# Designing an antibody Fv against a y4mF family transcriptional regulator

The target is a y4mF family transcriptional regulator from Pseudomonadaceae, possibly a single domain of it.

Target sequence: MTPEQCAAARALLRWDQATLAEHAGVTRQTISSFERGARTLHPASHDGVEAAFIAAGVEFVENRGVILAKEEE

Starting Fv, with heavy (H:) and light (L:) chains each numbered sequentially: VH: QVQLQQPGAELVKPGASVKLSCKASGYTFTDRNMHWVKQRPGHGLEWIGEIDPKYGETNYNEKIQKKATLTADKSSSTAFMQLSSLTSEDSAVYYCARSYPKNLIYVWGAGTTVTVSS VL: DILLTQSPAILSVSPGERVSFSCRASQSVGAFLHWYQQRTNGSPRLLIKYAKYSVSGIPSRFSGSGSGTDFTLSINSVESEDIANYYCQQNRQLPYTFGSGTKLEIK

Structure prediction before any mutation:
Amino acid sequence: MTPEQCAAARALLRWDQATLAEHAGVTRQTISSFERGARTLHPASHDGVEAAFIAAGVEFVENRGVILAKEEE
Amino acid sequence: QVQLQQPGAELVKPGASVKLSCKASGYTFTDRNMHWVKQRPGHGLEWIGEIDPKYGETNYNEKIQKKATLTADKSSSTAFMQLSSLTSEDSAVYYCARSYPKNLIYVWGAGTTVTVSS
Amino acid sequence: DILLTQSPAILSVSPGERVSFSCRASQSVGAFLHWYQQRTNGSPRLLIKYAKYSVSGIPSRFSGSGSGTDFTLSINSVESEDIANYYCQQNRQLPYTFGSGTKLEIK
């Protein structure tokens, strides 16, 4: 997951950085720094952020895009 | 309501093949992957593989020795698993399960009990 | 392959007690760990997705926690309908694998 994919995934879900941080168990500053390209995510934080998006219905396409799946029901 | 219909039982002889069906309803069949899971008494749950019914693309558990072949028929919204060269080790309950969206095994069929006996 | 080890194999508790199920992965699966319930003669039912996220239609007494290699499913007040086998499952990498299972019994 790239910083751009993270920002795009948030936009698809209409989540701000604080909302994502709460779901992923990280700080908002961690998300902000990652999305600006200022810092990378530790593997555990990266997995937590990806899992939050995927649990909400986001699919990542390689390093180039994101798709929002239909509601689970 | 999402439903996956499986026949309840299949009795087959050793060395034969069987084709198990899983008829889907209540969702767009091509939007989700179909997974297959084996359950033997005393051996828990074992992932067999998955199929993307839109493109026919599959992933198999390679440790299970190409026993299974997964196919899907879009016109009937039915996924199939063919098991070949059956032995007593293949006697099990076989579940189909729909994903959400692709990789989370979510809605399960009732399972088909396959009994391999002479 | 990622081995998921569940302990103990059997939990025996009284109604209303809190119970916790353990799942340990042989290597990190991040948050890509899910929990299923299977009642006698029933199909598995998804309880908790991605370690901690709730599933529609599942009672709120079920919760999950953990990441990496150590995961816990909890029932905060066990009911008689919770008698079942409980399995963890990872989809971090192929092949997907299930845990050995823990059977919940009510005294």

All structures and effects described here are computed predictions, and none has been confirmed by experiment.

## Trial 1

What follows from glutamine in place of H:Arg32 (CDR-H1) and glycine in place of H:Tyr100 (CDR-H3)?

The pair is predicted to be severely damaging, with no reliable binding pose. In the starting design, both residues hydrogen-bond to the backbone of target Lys70, and the tyrosine also lies against Glu72. Shortening both side chains probably releases the target's C-terminal tail.

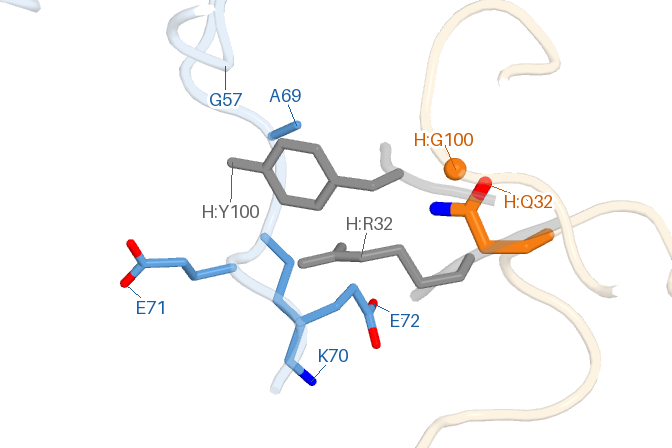
Glycine at H:100 and glutamine at H:32 near target Lys70 and Glu72, with old side chains gray, new ones orange and target residues blue. The close-ups each come from a single predicted structure, whose polar contacts are dashed; the discussion ignores those that don't recur across predictions.

## Trial 2

How does the starting design take phenylalanine in place of H:Arg32 and serine in place of L:Tyr53 (CDR-L2)?

These substitutions are predicted to be highly damaging, and the pose becomes uncertain. L:Tyr53 covers the target's helical Ala52 and Ala55 and hydrogen-bonds to the His23 backbone. Serine offers little cover, while phenylalanine cannot make arginine's bond to Lys70, so either could be responsible.

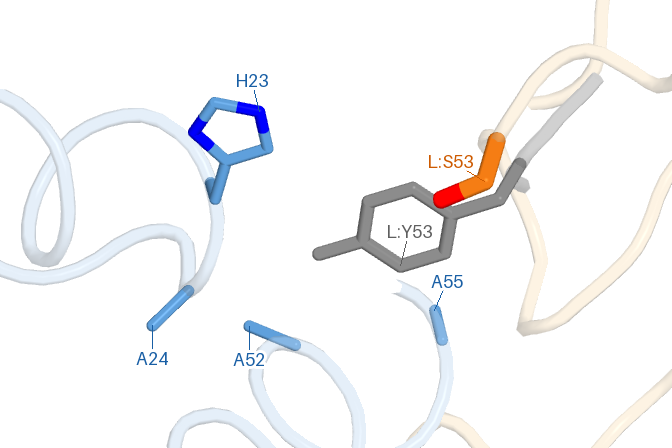
Serine at L:53 beside target His23, Ala52 and Ala55.

## Trial 3

What about histidine in place of H:Tyr100 and leucine in place of L:Tyr53?

Again the combination is predicted to be very damaging, leaving no trustworthy pose. Histidine keeps a ring and leucine stays hydrophobic, but both are smaller than tyrosine and may fall short of the target's tail and helices, respectively.

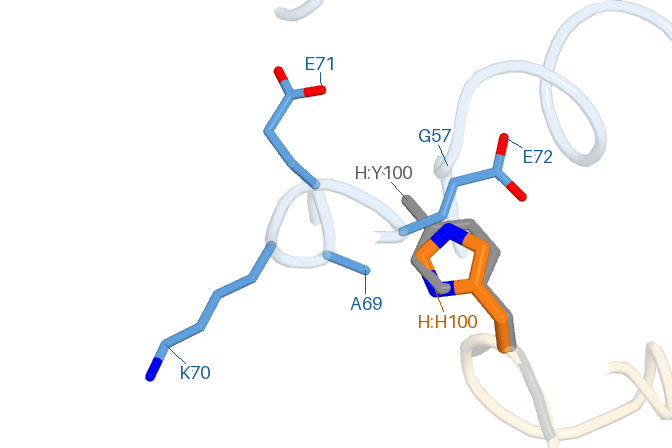
Histidine at H:100, overlaid on the earlier design's pose, near target Lys70 and Glu72.

## Trial 4

How do lysine in place of H:Arg98 and tryptophan in place of H:Tyr100, both in CDR-H3, fare?

They are predicted to be advantageous, and this variant becomes the current lead. Where arginine only grazed target Glu72, lysine forms a salt bridge. Tryptophan spreads across target Ala55, Ala56, Gly57, Lys70 and Glu71, and the backbone hydrogen bond shifts from Lys70 to Ala69. Charge pairing and broader packing may both contribute.

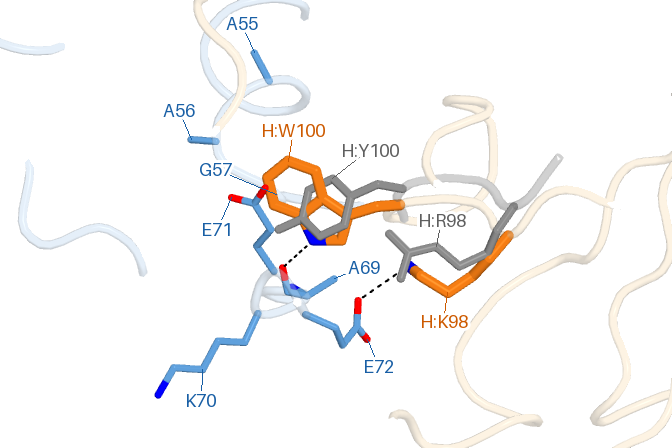
Tryptophan at H:100 and lysine at H:98 among target Gly57, Ala69, Lys70 and Glu72.

## Trial 5

What happens with asparagine in place of both H:Pro101 (CDR-H3) and L:Tyr53?

The result is predicted to be severely damaging, with no dependable pose. In the current lead, the proline rests on target Gly57 and Ala69 and may stiffen its own loop. Polar asparagine seems a poor match there or over the alanines beneath L:Tyr53.

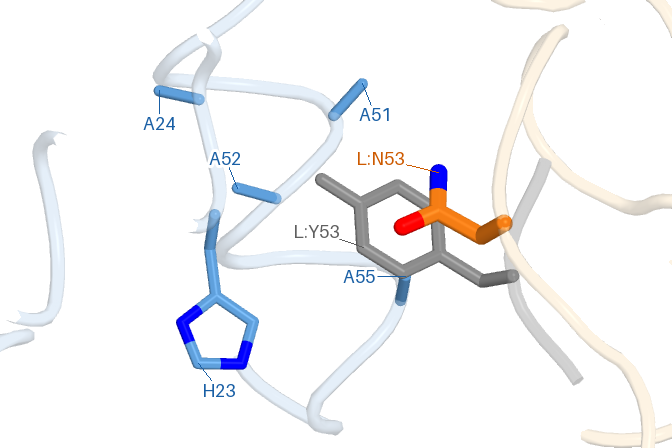
Asparagine at L:53 near target His23, Ala52 and Ala55.

## Trial 6

What is the effect of arginine in place of H:Lys102 (CDR-H3) and glycine in place of L:Tyr53?

This pair is predicted to be strongly damaging, and the Fv cannot be placed reliably. Arginine preserves the positive charge next to target Glu59, whereas glycine removes the whole ring from Ala52 and Ala55. Glycine is the likelier cause, though it is not tested alone.

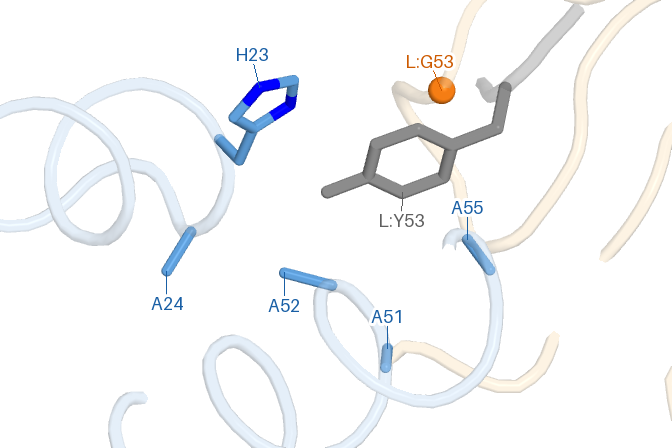
Glycine at L:53 opposite target His23, Ala52 and Ala55.

## Trial 7

How does the current lead respond to alanine in place of H:Pro101 and asparagine in place of L:Arg92 (CDR-L3)?

The changes are predicted to be very damaging, with no convincing pose. L:Arg92, initially salt-bridged to target Asp47, only brushes it in the current lead. That points tentatively to the proline, whose rigidity and fit against target Gly57 and Ala69 alanine may not reproduce.

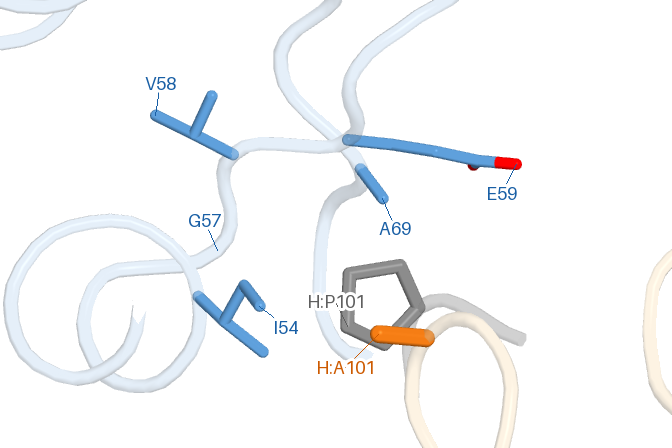
Alanine at H:101 near target Gly57 and Ala69.

## Trial 8

What comes of histidine in place of H:Tyr106 (CDR-H3) and phenylalanine in place of L:Lys52 (CDR-L2)?

Together they are predicted to be tolerated, roughly matching the current lead without replacing it. Histidine still touches target Glu71 but loses tyrosine's hydrogen bonds to Glu71 and Glu73. Phenylalanine gives up lysine's bond to the target His23 backbone. These bonds appear dispensable here.

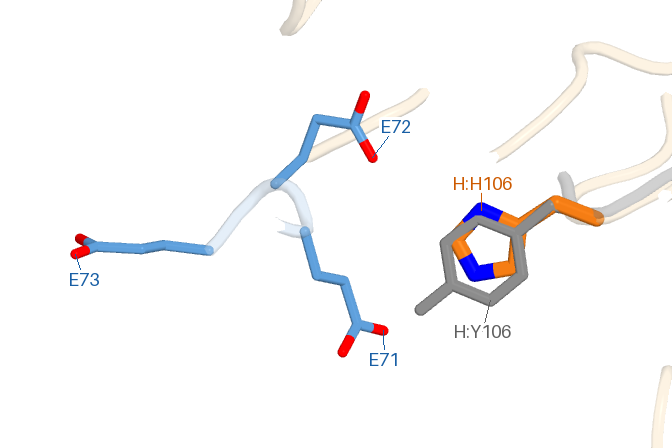
Histidine at H:106 beside target Glu71, Glu72 and Glu73.

## Trial 9

And asparagine in place of H:Lys102, together with histidine in place of H:Tyr106?

This pairing is predicted to be highly damaging. Asparagine trades lysine's contact with target Glu59 for Ile54 and the Val58 backbone, and histidine scarcely reaches the tail. H:Trp100 loses target Ala56, Gly57 and its bond to Ala69. Since the same histidine was tolerated in trial 8, suspicion falls on losing the long, positive lysine.

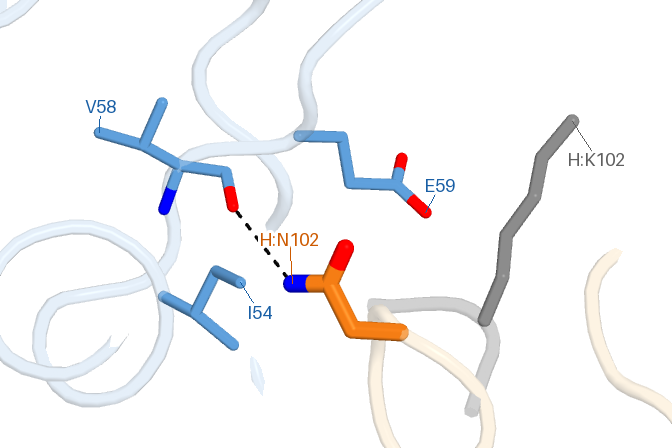
Asparagine at H:102 with target Ile54, Val58 and Glu59.

## Trial 10

What do phenylalanine in place of L:Tyr50 and arginine in place of L:Ser56, both in CDR-L2, do?

They are predicted to be advantageous and carry forward into the current lead. Phenylalanine keeps tyrosine's packing on target Ala51, Ile54 and Ala55, suggesting the hydroxyl is unnecessary. Serine hardly reached the acidic tail, but arginine forms salt bridges with Glu71 and Glu73 and bonds to the Glu72 backbone. Those new contacts plausibly explain the gain, although neither substitution is isolated.

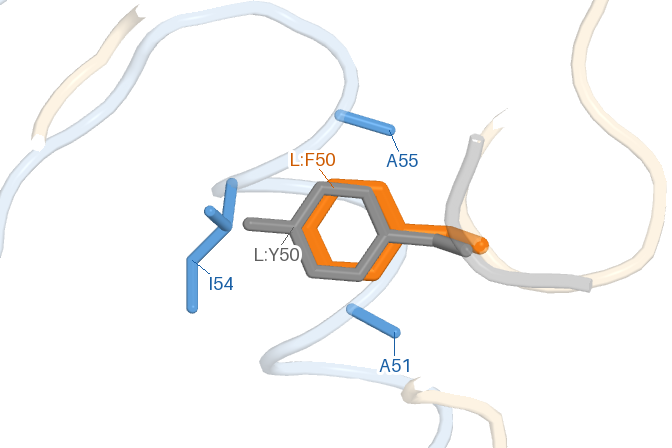
Phenylalanine at L:50 against target Ala51, Ile54 and Ala55.

## Trial 11

How do glutamine in place of H:Arg32 and phenylalanine in place of L:Tyr53 compare with the current lead?

They are predicted to be damaging, though less than the earlier setbacks. Neutral glutamine loses arginine's bond to the target Lys70 backbone and the salt bridge it now makes with Glu72. Phenylalanine loses the hydrogen bond to target His23 but packs against it, Ala52 and Ala55. Either loss could matter.

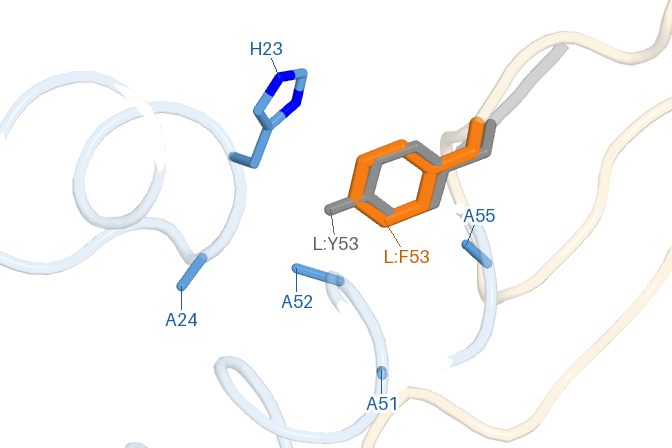
Phenylalanine at L:53 near target His23, Ala52 and Ala55.

## Trial 12

What results from arginine in place of H:Gly26 (CDR-H1) and leucine in place of L:Lys49 (framework)?

The prediction is that they are severely damaging. Glycine was just within reach of target Glu72, yet arginine finds no lasting partner. Leucine touches target Ile54 and Ala55 but cannot make lysine's hydrogen bond to the Ala55 backbone. H:Arg32 also loses its bond to Lys70, suggesting a wider disturbance.

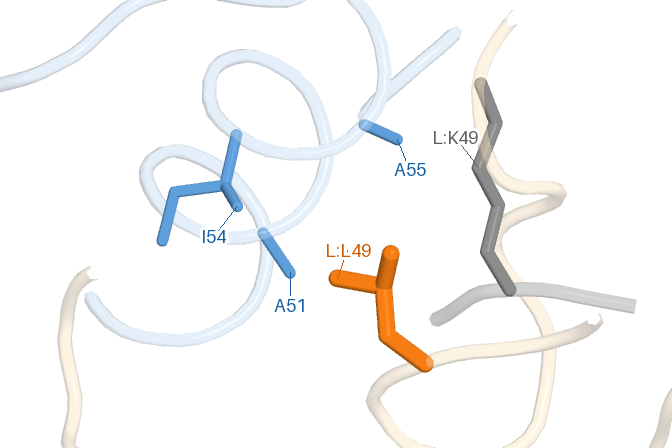
Leucine at L:49 next to target Ile54 and Ala55.

## Trial 13

What about tyrosine in place of L:Ala31 (CDR-L1) and phenylalanine in place of L:Tyr53?

This pair is predicted to be advantageous and becomes the current lead. Alanine only skimmed target Ala51, whereas tyrosine lies along Asp47, Gly48 and Ala51, whose small glycine and alanine leave room for a ring. Phenylalanine covers target His23, Ala51, Ala52 and Ala55. Its own benefit is unclear, but its presence here suggests that losing H:Arg32 drove the decline in trial 11.

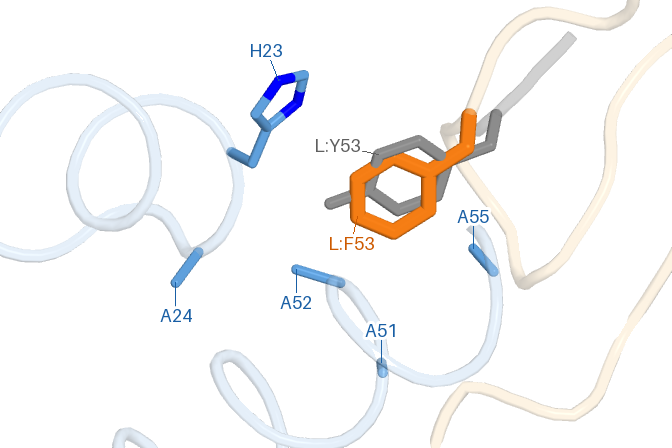
Phenylalanine at L:53 with target His23, Ala51, Ala52 and Ala55.

## Trial 14

What follows from leucine in place of L:Tyr31 and methionine in place of L:Arg56?

Both together are predicted to be strongly damaging. Leucine retains target Ala51 but loses Asp47 and Gly48. Methionine reaches target Glu71 and Glu73, yet forfeits the salt bridge to Glu71 and the bond to the Glu72 backbone. Hydrophobic bulk seems unable to replace the ring, the charge, or both.

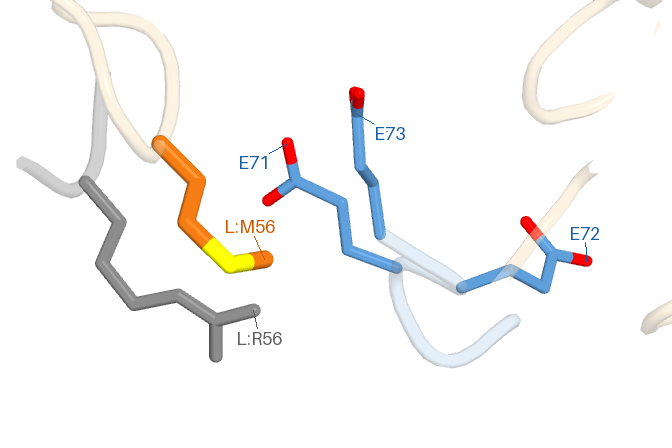
Methionine at L:56 beside target Glu71, Glu72 and Glu73.

## Trial 15

How do proline in place of H:Lys98 and glycine in place of L:Arg56 fare?

They are predicted to be very damaging, and no credible pose emerges. The positive partners that these positions give target Glu72 and Glu71 disappear together, and proline may also distort CDR-H3.

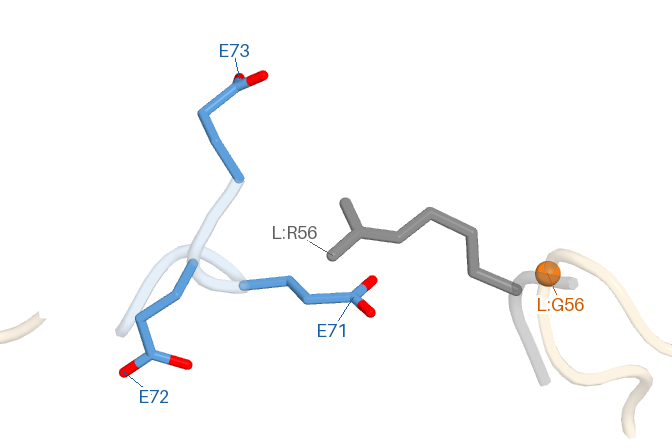
Glycine at L:56, overlaid on the earlier design's pose, near target Glu71, Glu72 and Glu73.

## What this target wants from a binder

The best design comes from trial 13 and is predicted to be far better than the start, with a confidently modelled interface. It carries the substitutions H:Lys98, H:Trp100, L:Tyr31, L:Phe50, L:Phe53 and L:Arg56.

Final sequence: VH: QVQLQQPGAELVKPGASVKLSCKASGYTFTDRNMHWVKQRPGHGLEWIGEIDPKYGETNYNEKIQKKATLTADKSSSTAFMQLSSLTSEDSAVYYCAKSWPKNLIYVWGAGTTVTVSS VL: DILLTQSPAILSVSPGERVSFSCRASQSVGYFLHWYQQRTNGSPRLLIKFAKFSVRGIPSRFSGSGSGTDFTLSINSVESEDIANYYCQQNRQLPYTFGSGTKLEIK

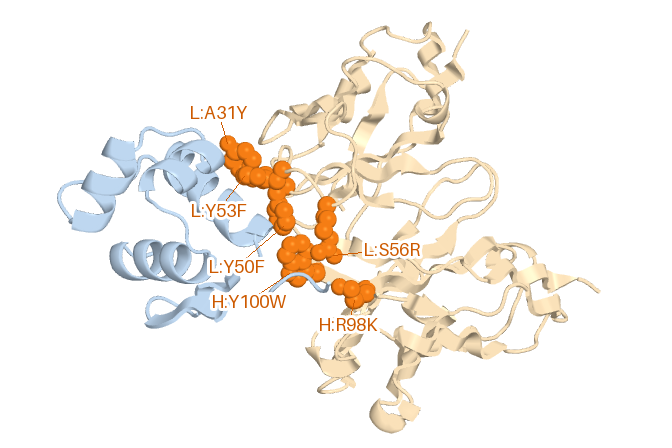
The final complex, with the target pale blue, the binder pale orange and side chains that differ from the start as orange spheres.

The predictions favor long, positive side chains facing the target's glutamates: H:Arg32 and H:Lys98 at Glu72, L:Arg56 at Glu71 and H:Lys102 at Glu59. Over the alanine-rich helix from Asp47 to Ala55, they favor aromatic rings at L:31, L:50 and L:53, with L:Lys49 bonding to the Ala55 backbone. Between helix and tail, they favor a broad tryptophan at H:100 beside proline at H:101.

They disfavor removing those charges, replacing the proline, or swapping those rings for smaller or non-aromatic side chains, while H:106 and L:52 look more forgiving. Because every trial pairs substitutions, each single-position preference remains an inference.